# Nanobody mutations against a helix-turn-helix protein

The target is a helix-turn-helix domain-containing protein from Streptosporangiaceae.

Target sequence: MATATREKTGRPLRPRMPVPDPEVQPLLTVPEMGLIFGMSRASAYKAAHSDDIPTIRVGKLIMIPTAKLRELLGLS

Starting nanobody, numbered sequentially along the chain: DVQLVESGGGLVQPGGSLRLSCAASGDTSNIDLMGWYRQAPGKQRELVATISSSGLIYYADSVKGRFTISRDNAKNTVYLQMNSLRPEDTAVYYCNAEVVYSDYPPEQYWGQGTLVTVSS

Predicted complex (target, then binder):
Amino acid sequence: MATATREKTGRPLRPRMPVPDPEVQPLLTVPEMGLIFGMSRASAYKAAHSDDIPTIRVGKLIMIPTAKLRELLGLS
Amino acid sequence: DVQLVESGGGLVQPGGSLRLSCAASGDTSNIDLMGWYRQAPGKQRELVATISSSGLIYYADSVKGRFTISRDNAKNTVYLQMNSLRPEDTAVYYCNAEVVYSDYPPEQYWGQGTLVTVSS
Repeated sequence: MATATREKTGRPLRPRMPVPDPEVQPLLTVPEMGLIFGMSRASAYKAAHSDDIPTIRVGKLIMIPTAKLRELLGLS
Repeated sequence: DVQLVESGGGLVQPGGSLRLSCAASGDTSNIDLMGWYRQAPGKQRELVATISSSGLIYYADSVKGRFTISRDNAKNTVYLQMNSLRPEDTAVYYCNAEVVYSDYPPEQYWGQGTLVTVSS
């Protein structure tokens, strides 16, 4: 089990599956982000509406730029 | 609305295989996740496997290596290949589709269920 070093706040954000390659999938839906992190749909949408997760709006949808998510997690 | 039609359930001996299919019809253009849940008698419904329109896949630990989910986006159809079946896989299997319209949680659609019985 990989345990992220905890900052002084909150729970570490820990993926339960690989985050997709941004060149293949540049944006994630909120349900996809929830799958990656093992979150319920309610928790995923709550996180997506907070400042903790990088998001953009695409029409009516809220989406997660994959490259920015990887950057947040310290991935390349 | 989205309608889901399941097929492929049945009775099989331990170690056997079955392939489930689920075809979506209706307003299918915003379907994101499709997948399979199961419910055994006296137990809660549990997620078995799900696949997104982009091909992101999740399996429950209890089925990894034995079950394979796949999806034909052109046909809006999801498949579950179930190999090395065990008596504990006996359940009603429900197809699920999640439709994303907005920044709210997705609308959920369910099939009628198809019974899988694994017994000697």

All structures and binding changes here are computed predictions, not laboratory measurements.

## CDR1 and CDR2 around the target's E32

Mutant 1. The binder's D32 hydrogen-bonds to and rests against target T29, close to the like-charged target E32. Does D32H improve predicted binding over the template, the best design so far?

Result: No, predicted binding declines sharply, and the starting design remains the template. No reliable pose emerges. Histidine removes a possible repulsion, but its ring may be a poor fit beside T29.

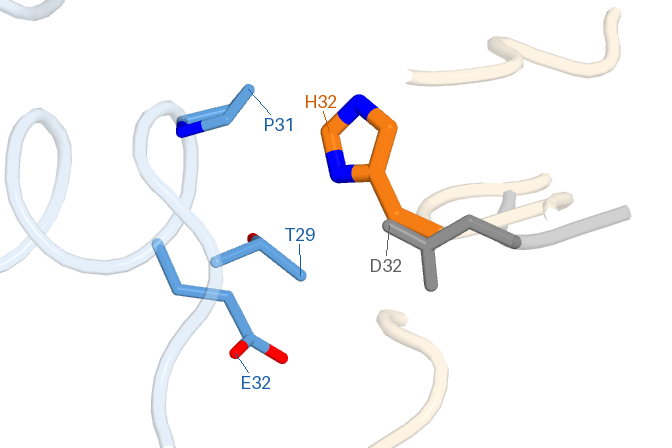
D32H near target T29, P31 and E32, with the old side chain gray, the new one orange and target residues blue. Throughout, dashed lines are the polar contacts of just the one model drawn; the description keeps to bonds found in a majority of the models.

Mutant 2. The binder's L56, in CDR2, lies against target M17, E32 and I36. Does L56F make a better or a worse predicted binder?

Result: A much worse one, with no dependable placement on the target. Phenylalanine is also hydrophobic, so its larger, flatter shape is the likely problem.

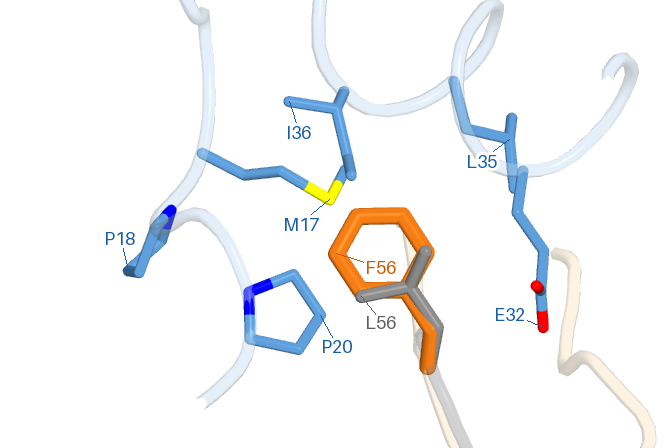
L56F overlaid on the template's pose, with target M17, E32, L35 and I36.

## CDR3 along the target's Y45 and R57

Mutant 3. The binder's Y104 makes a backbone hydrogen bond with target Y45. How does Y104S affect the computed favourability of binding?

Result: It goes down steeply. Serine only grazes Y45, while binder D103 loses its hold on target H49 and binder L33 leaves target L35. New contacts from binder L56, S102 and Q108 to target L35, K60 and R41, respectively, do not compensate. Such a small side chain may let the loop shift.

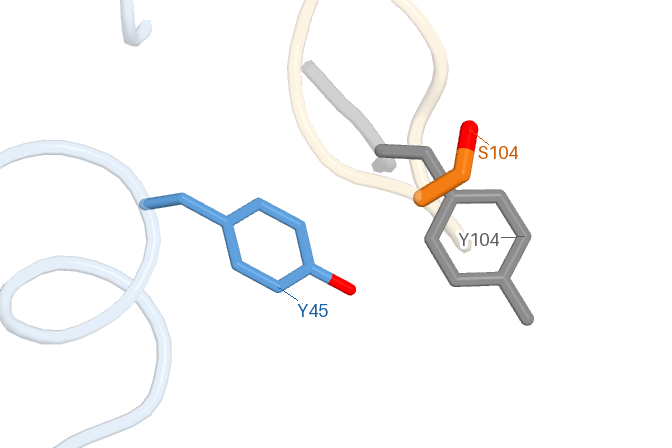
Y104S beside target Y45.

Mutant 4. The binder's D103 forms a salt bridge with target R57, makes backbone hydrogen bonds with target H49 and K60, and nestles against H49, R57 and I62. Would you expect D103Y to loosen the binder's hold?

Result: Yes, the predicted hold loosens greatly, and the pose is uncertain. Tyrosine cannot supply the negative charge that probably secures this loop to R57.

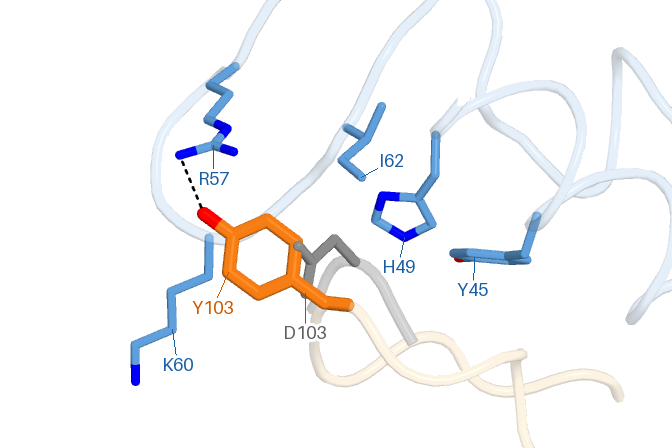
D103Y among target Y45, H49, R57, K60 and I62.

## Packing and hydrogen bonds across the binding loops

Mutant 5. In CDR1, the binder's L33 sits against target P31 and L35. Does L33Y improve predicted binding?

Result: No, it declines sharply, leaving no trustworthy pose. A bulky ring with a polar tip may not fit the nonpolar patch that leucine covers.

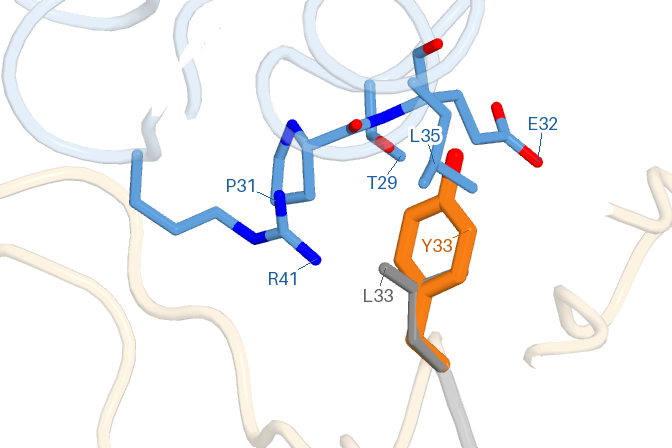
L33Y overlaid on the template's pose, with target P31, E32 and L35.

Mutant 6. The binder's S54, in CDR2, hydrogen-bonds to target Q25 and E32 and presses against Q25. Does S54Q give a better or a worse binder?

Result: A far worse one in the prediction, with no settled position. Glutamine can form hydrogen bonds too, but it probably reaches too far for partners that suit serine's short side chain.

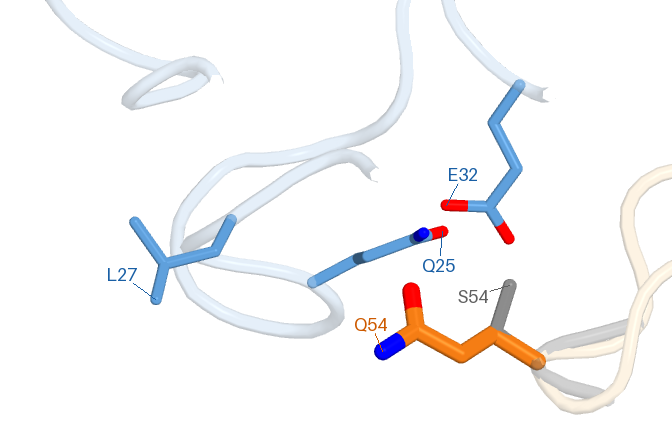
S54Q overlaid on the template's pose, with target Q25, L27 and E32.

Mutant 7. The binder's P105, in CDR3, lies against target Y45. What does P105A do to the computed favourability of binding?

Result: It drops steeply, and the complex cannot be placed with confidence. Proline rings pack well on aromatic ones and stiffen a backbone, so alanine may cost both contact and loop shape.

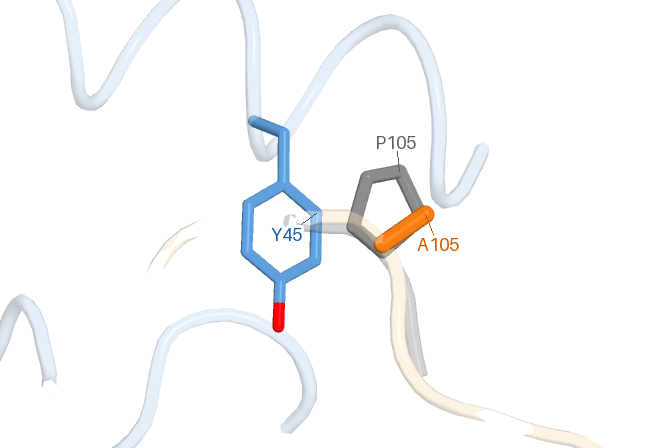
P105A beside target Y45.

Mutant 8. Back in CDR2, the template still has L56 against target M17, E32 and I36. Would you expect L56N to loosen the hold?

Result: Yes, the modelled hold is much looser, with no reliable pose. Asparagine is close to leucine in size but polar. Together with L56F, this suggests that the site needs both nonpolar character and a particular shape.

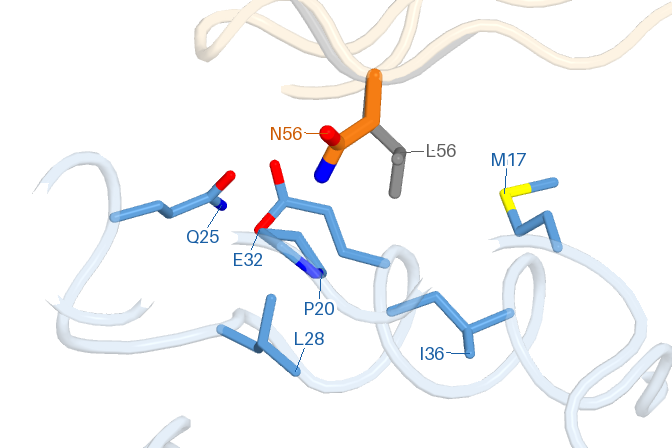
L56N overlaid on the template's pose, with target M17, E32 and I36.

## The tip of CDR3

Mutant 9. The binder's D103 ties this loop to target H49, R57, K60 and I62. Does D103G improve predicted binding?

Result: No, it falls a long way, and no convincing pose is found. Glycine gives up the charge and the side-chain packing, and its flexibility may also unsettle the backbone hydrogen bonds.

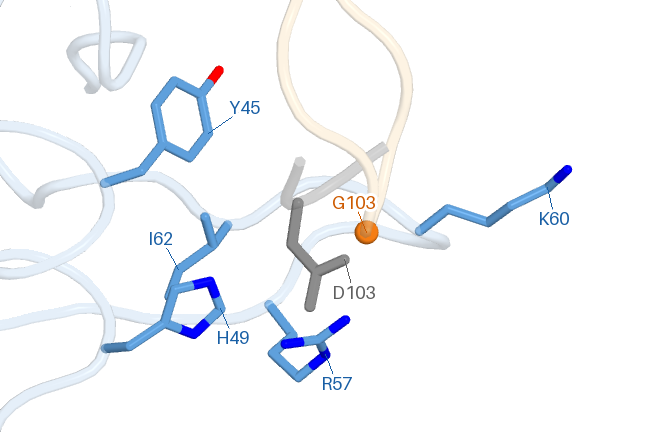
D103G overlaid on the template's pose, with target H49, R57, K60 and I62.

Mutant 10. The binder's S102 only brushes target Y45, K60 and L61. Does S102I make a better or a worse predicted binder?

Result: A much worse one, whose placement is uncertain. Serine's faint contacts do not explain this. A larger, branched side chain may distort the loop next to binder D103.

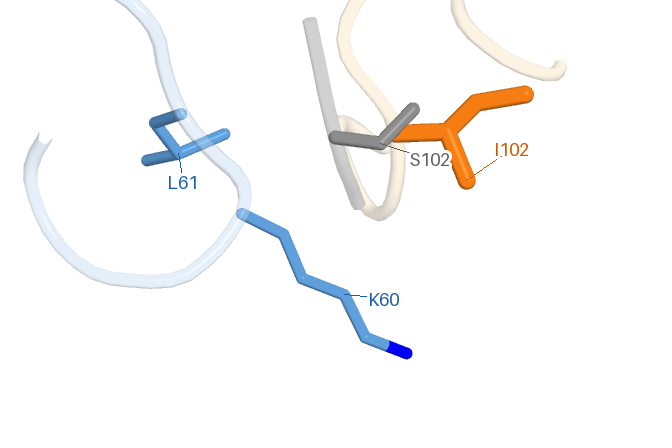
S102I near target K60 and L61.

Mutant 11. The template's Y104 has its backbone hydrogen bond with target Y45. How does Y104M affect the computed favourability of binding?

Result: It goes up, and Y104M is carried into the template. Like serine, methionine loses the hydrogen bond and only grazes Y45, so direct contacts do not explain the gain. This time the rest of the interface stays intact, suggesting that a longer, nonpolar side chain supports the loop better than serine does.

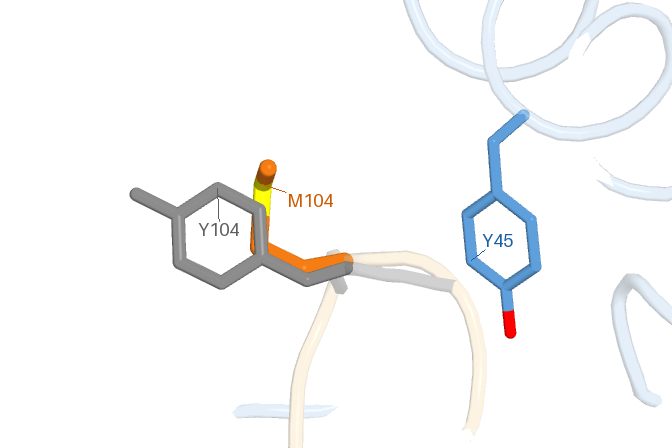
Y104M beside target Y45.

Mutant 12. In the new template, binder S102 still lightly touches target Y45, K60 and L61. Would you expect S102D to loosen the hold?

Result: Yes, the predicted hold loosens greatly, with no dependable pose, even though a lysine is nearby on the target. Since isoleucine also fares badly, the loop may need serine's small size here.

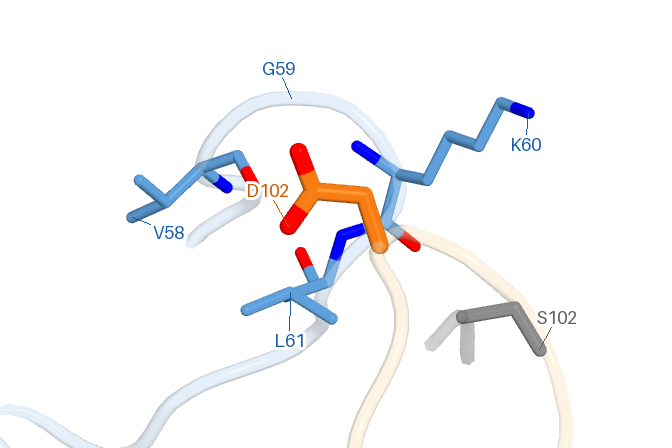
S102D overlaid on the template's pose, with target V58, G59, K60 and L61.

Mutant 13. The binder's Y101 makes only glancing contact with target K60 and L61. Does Y101I improve predicted binding?

Result: Yes, it improves, and the template becomes Y101I/Y104M. Isoleucine touches those residues just as lightly, while binder Y58, over in CDR2, gains a hydrogen bond and packing with target R16. Any benefit may be indirect, as the local contacts offer no explanation.

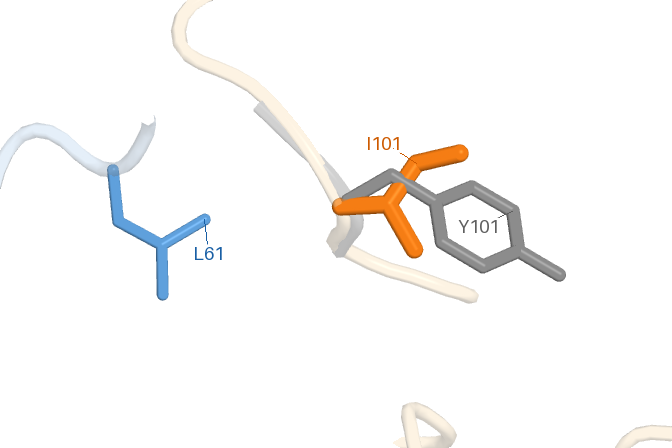
Y101I beside target L61.

## Beside the target's T29 and P31

Mutant 14. The binder's D32 retains its hydrogen bond and packing with target T29, near target E32. Does D32N give a better or a worse binder?

Result: A far worse one in the prediction, with no trustworthy pose. Asparagine keeps nearly the same shape while removing the charge. With D32H, this suggests that the carboxylate contributes more, perhaps as a hydrogen-bond acceptor, than any repulsion from E32 costs.

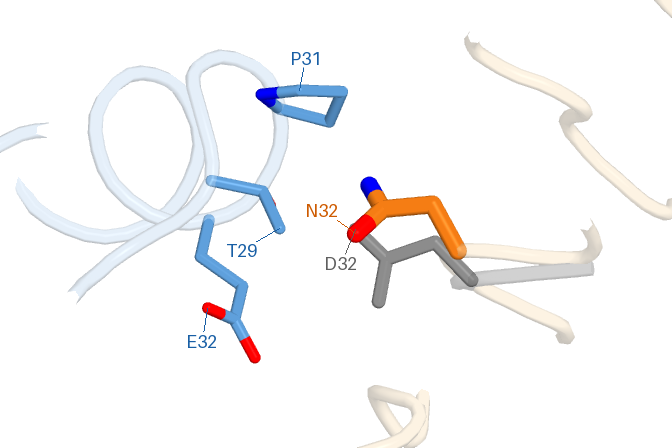
D32N overlaid on the template's pose, with target T29, P31 and E32.

Mutant 15. The binder's V100, in CDR3, rests on target P31. What does V100L do to the computed favourability of binding?

Result: It goes up, and the template becomes V100L/Y101I/Y104M. Leucine keeps P31 and also reaches target T29 and L61, probably filling space that valine leaves open. The gain comes despite binder Y58 losing target R16 and binder P106 losing target R41, so neither contact seems essential.

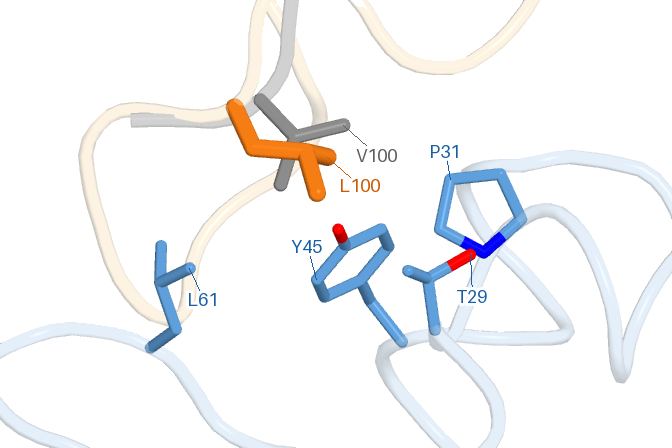
V100L among target T29, P31, Y45 and L61.

## The site around the target's R57

Mutant 16. In this template, binder D103 keeps its salt bridge to target R57 and its contacts with target H49, K60 and I62. Would you expect D103G to loosen the hold here?

Result: Yes, the predicted hold is again much looser. A pose does emerge, but glycine merely skims target Y45, H49, K60 and I62. The salt bridge and both hydrogen bonds are gone, and new packing of binder S102 on K60 apparently cannot replace them.

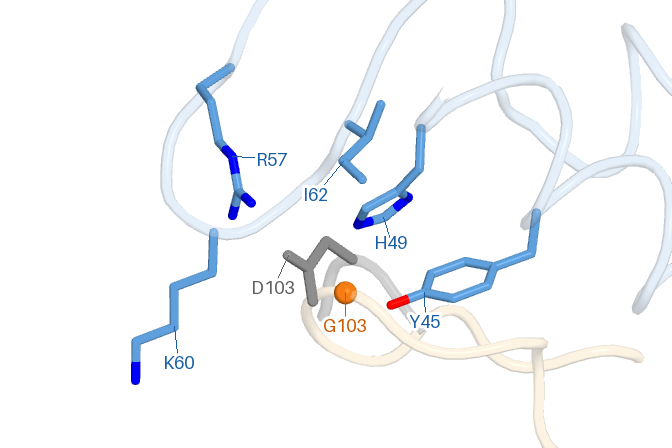
D103G among target Y45, H49, R57, K60 and I62.

Mutant 17. With binder D103 again engaging target H49, R57, K60 and I62, does D103Y improve predicted binding over the same template?

Result: No, it declines, though by less than with glycine, and the template is kept. Tyrosine retains the backbone hydrogen bond with H49 and packs against R57 and I62, while binder S102 settles on K60. The salt bridge, the K60 hydrogen bond and the H49 packing are lost. Bulk seems to replace only part of what aspartate provides.

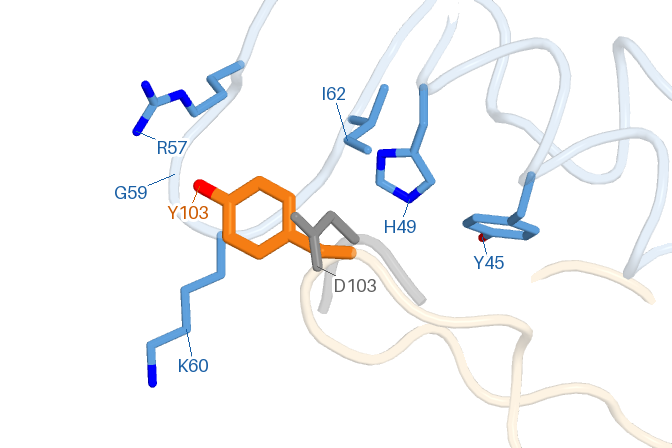
D103Y among target H49, R57, K60 and I62.

## What this target wants from a binder

The best design is V100L/Y101I/Y104M. It has a confidently modelled interface and is predicted to bind far better than the start.

Final sequence: DVQLVESGGGLVQPGGSLRLSCAASGDTSNIDLMGWYRQAPGKQRELVATISSSGLIYYADSVKGRFTISRDNAKNTVYLQMNSLRPEDTAVYYCNAEVLISDMPPEQYWGQGTLVTVSS

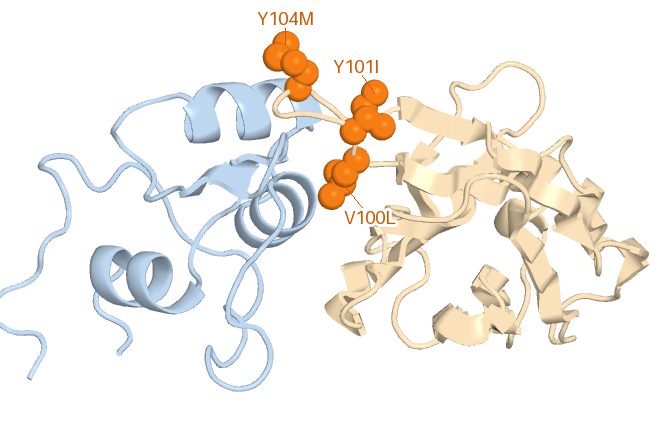
The final complex, with the target pale blue, the binder pale orange and the side chains that differ from the start as orange spheres.

The predictions favor keeping the binder's short polar side chains: D103 against target R57, D32 at target T29, and S54 between target Q25 and E32. Binder S52 also hydrogen-bonds to target E32, and binder E98 forms a salt bridge with target R41, though neither was mutated.

For packing, they favor aliphatic side chains of the right reach: binder L33 on target P31 and L35, L56 on target M17 and I36, and L100 spanning target T29, P31 and L61. Binder P105 and P106 cover target Y45. At the edge of the interface, isoleucine at binder position 101 and methionine at 104 are preferred to tyrosine, for reasons the contacts leave unclear.

The predictions argue against aromatic rings at binder positions 33 and 56, a polar residue at 56, and enlarging S54 or S102. They also disfavor serine at 104, giving up the proline at 105, and removing the negative charge at 32 or 103.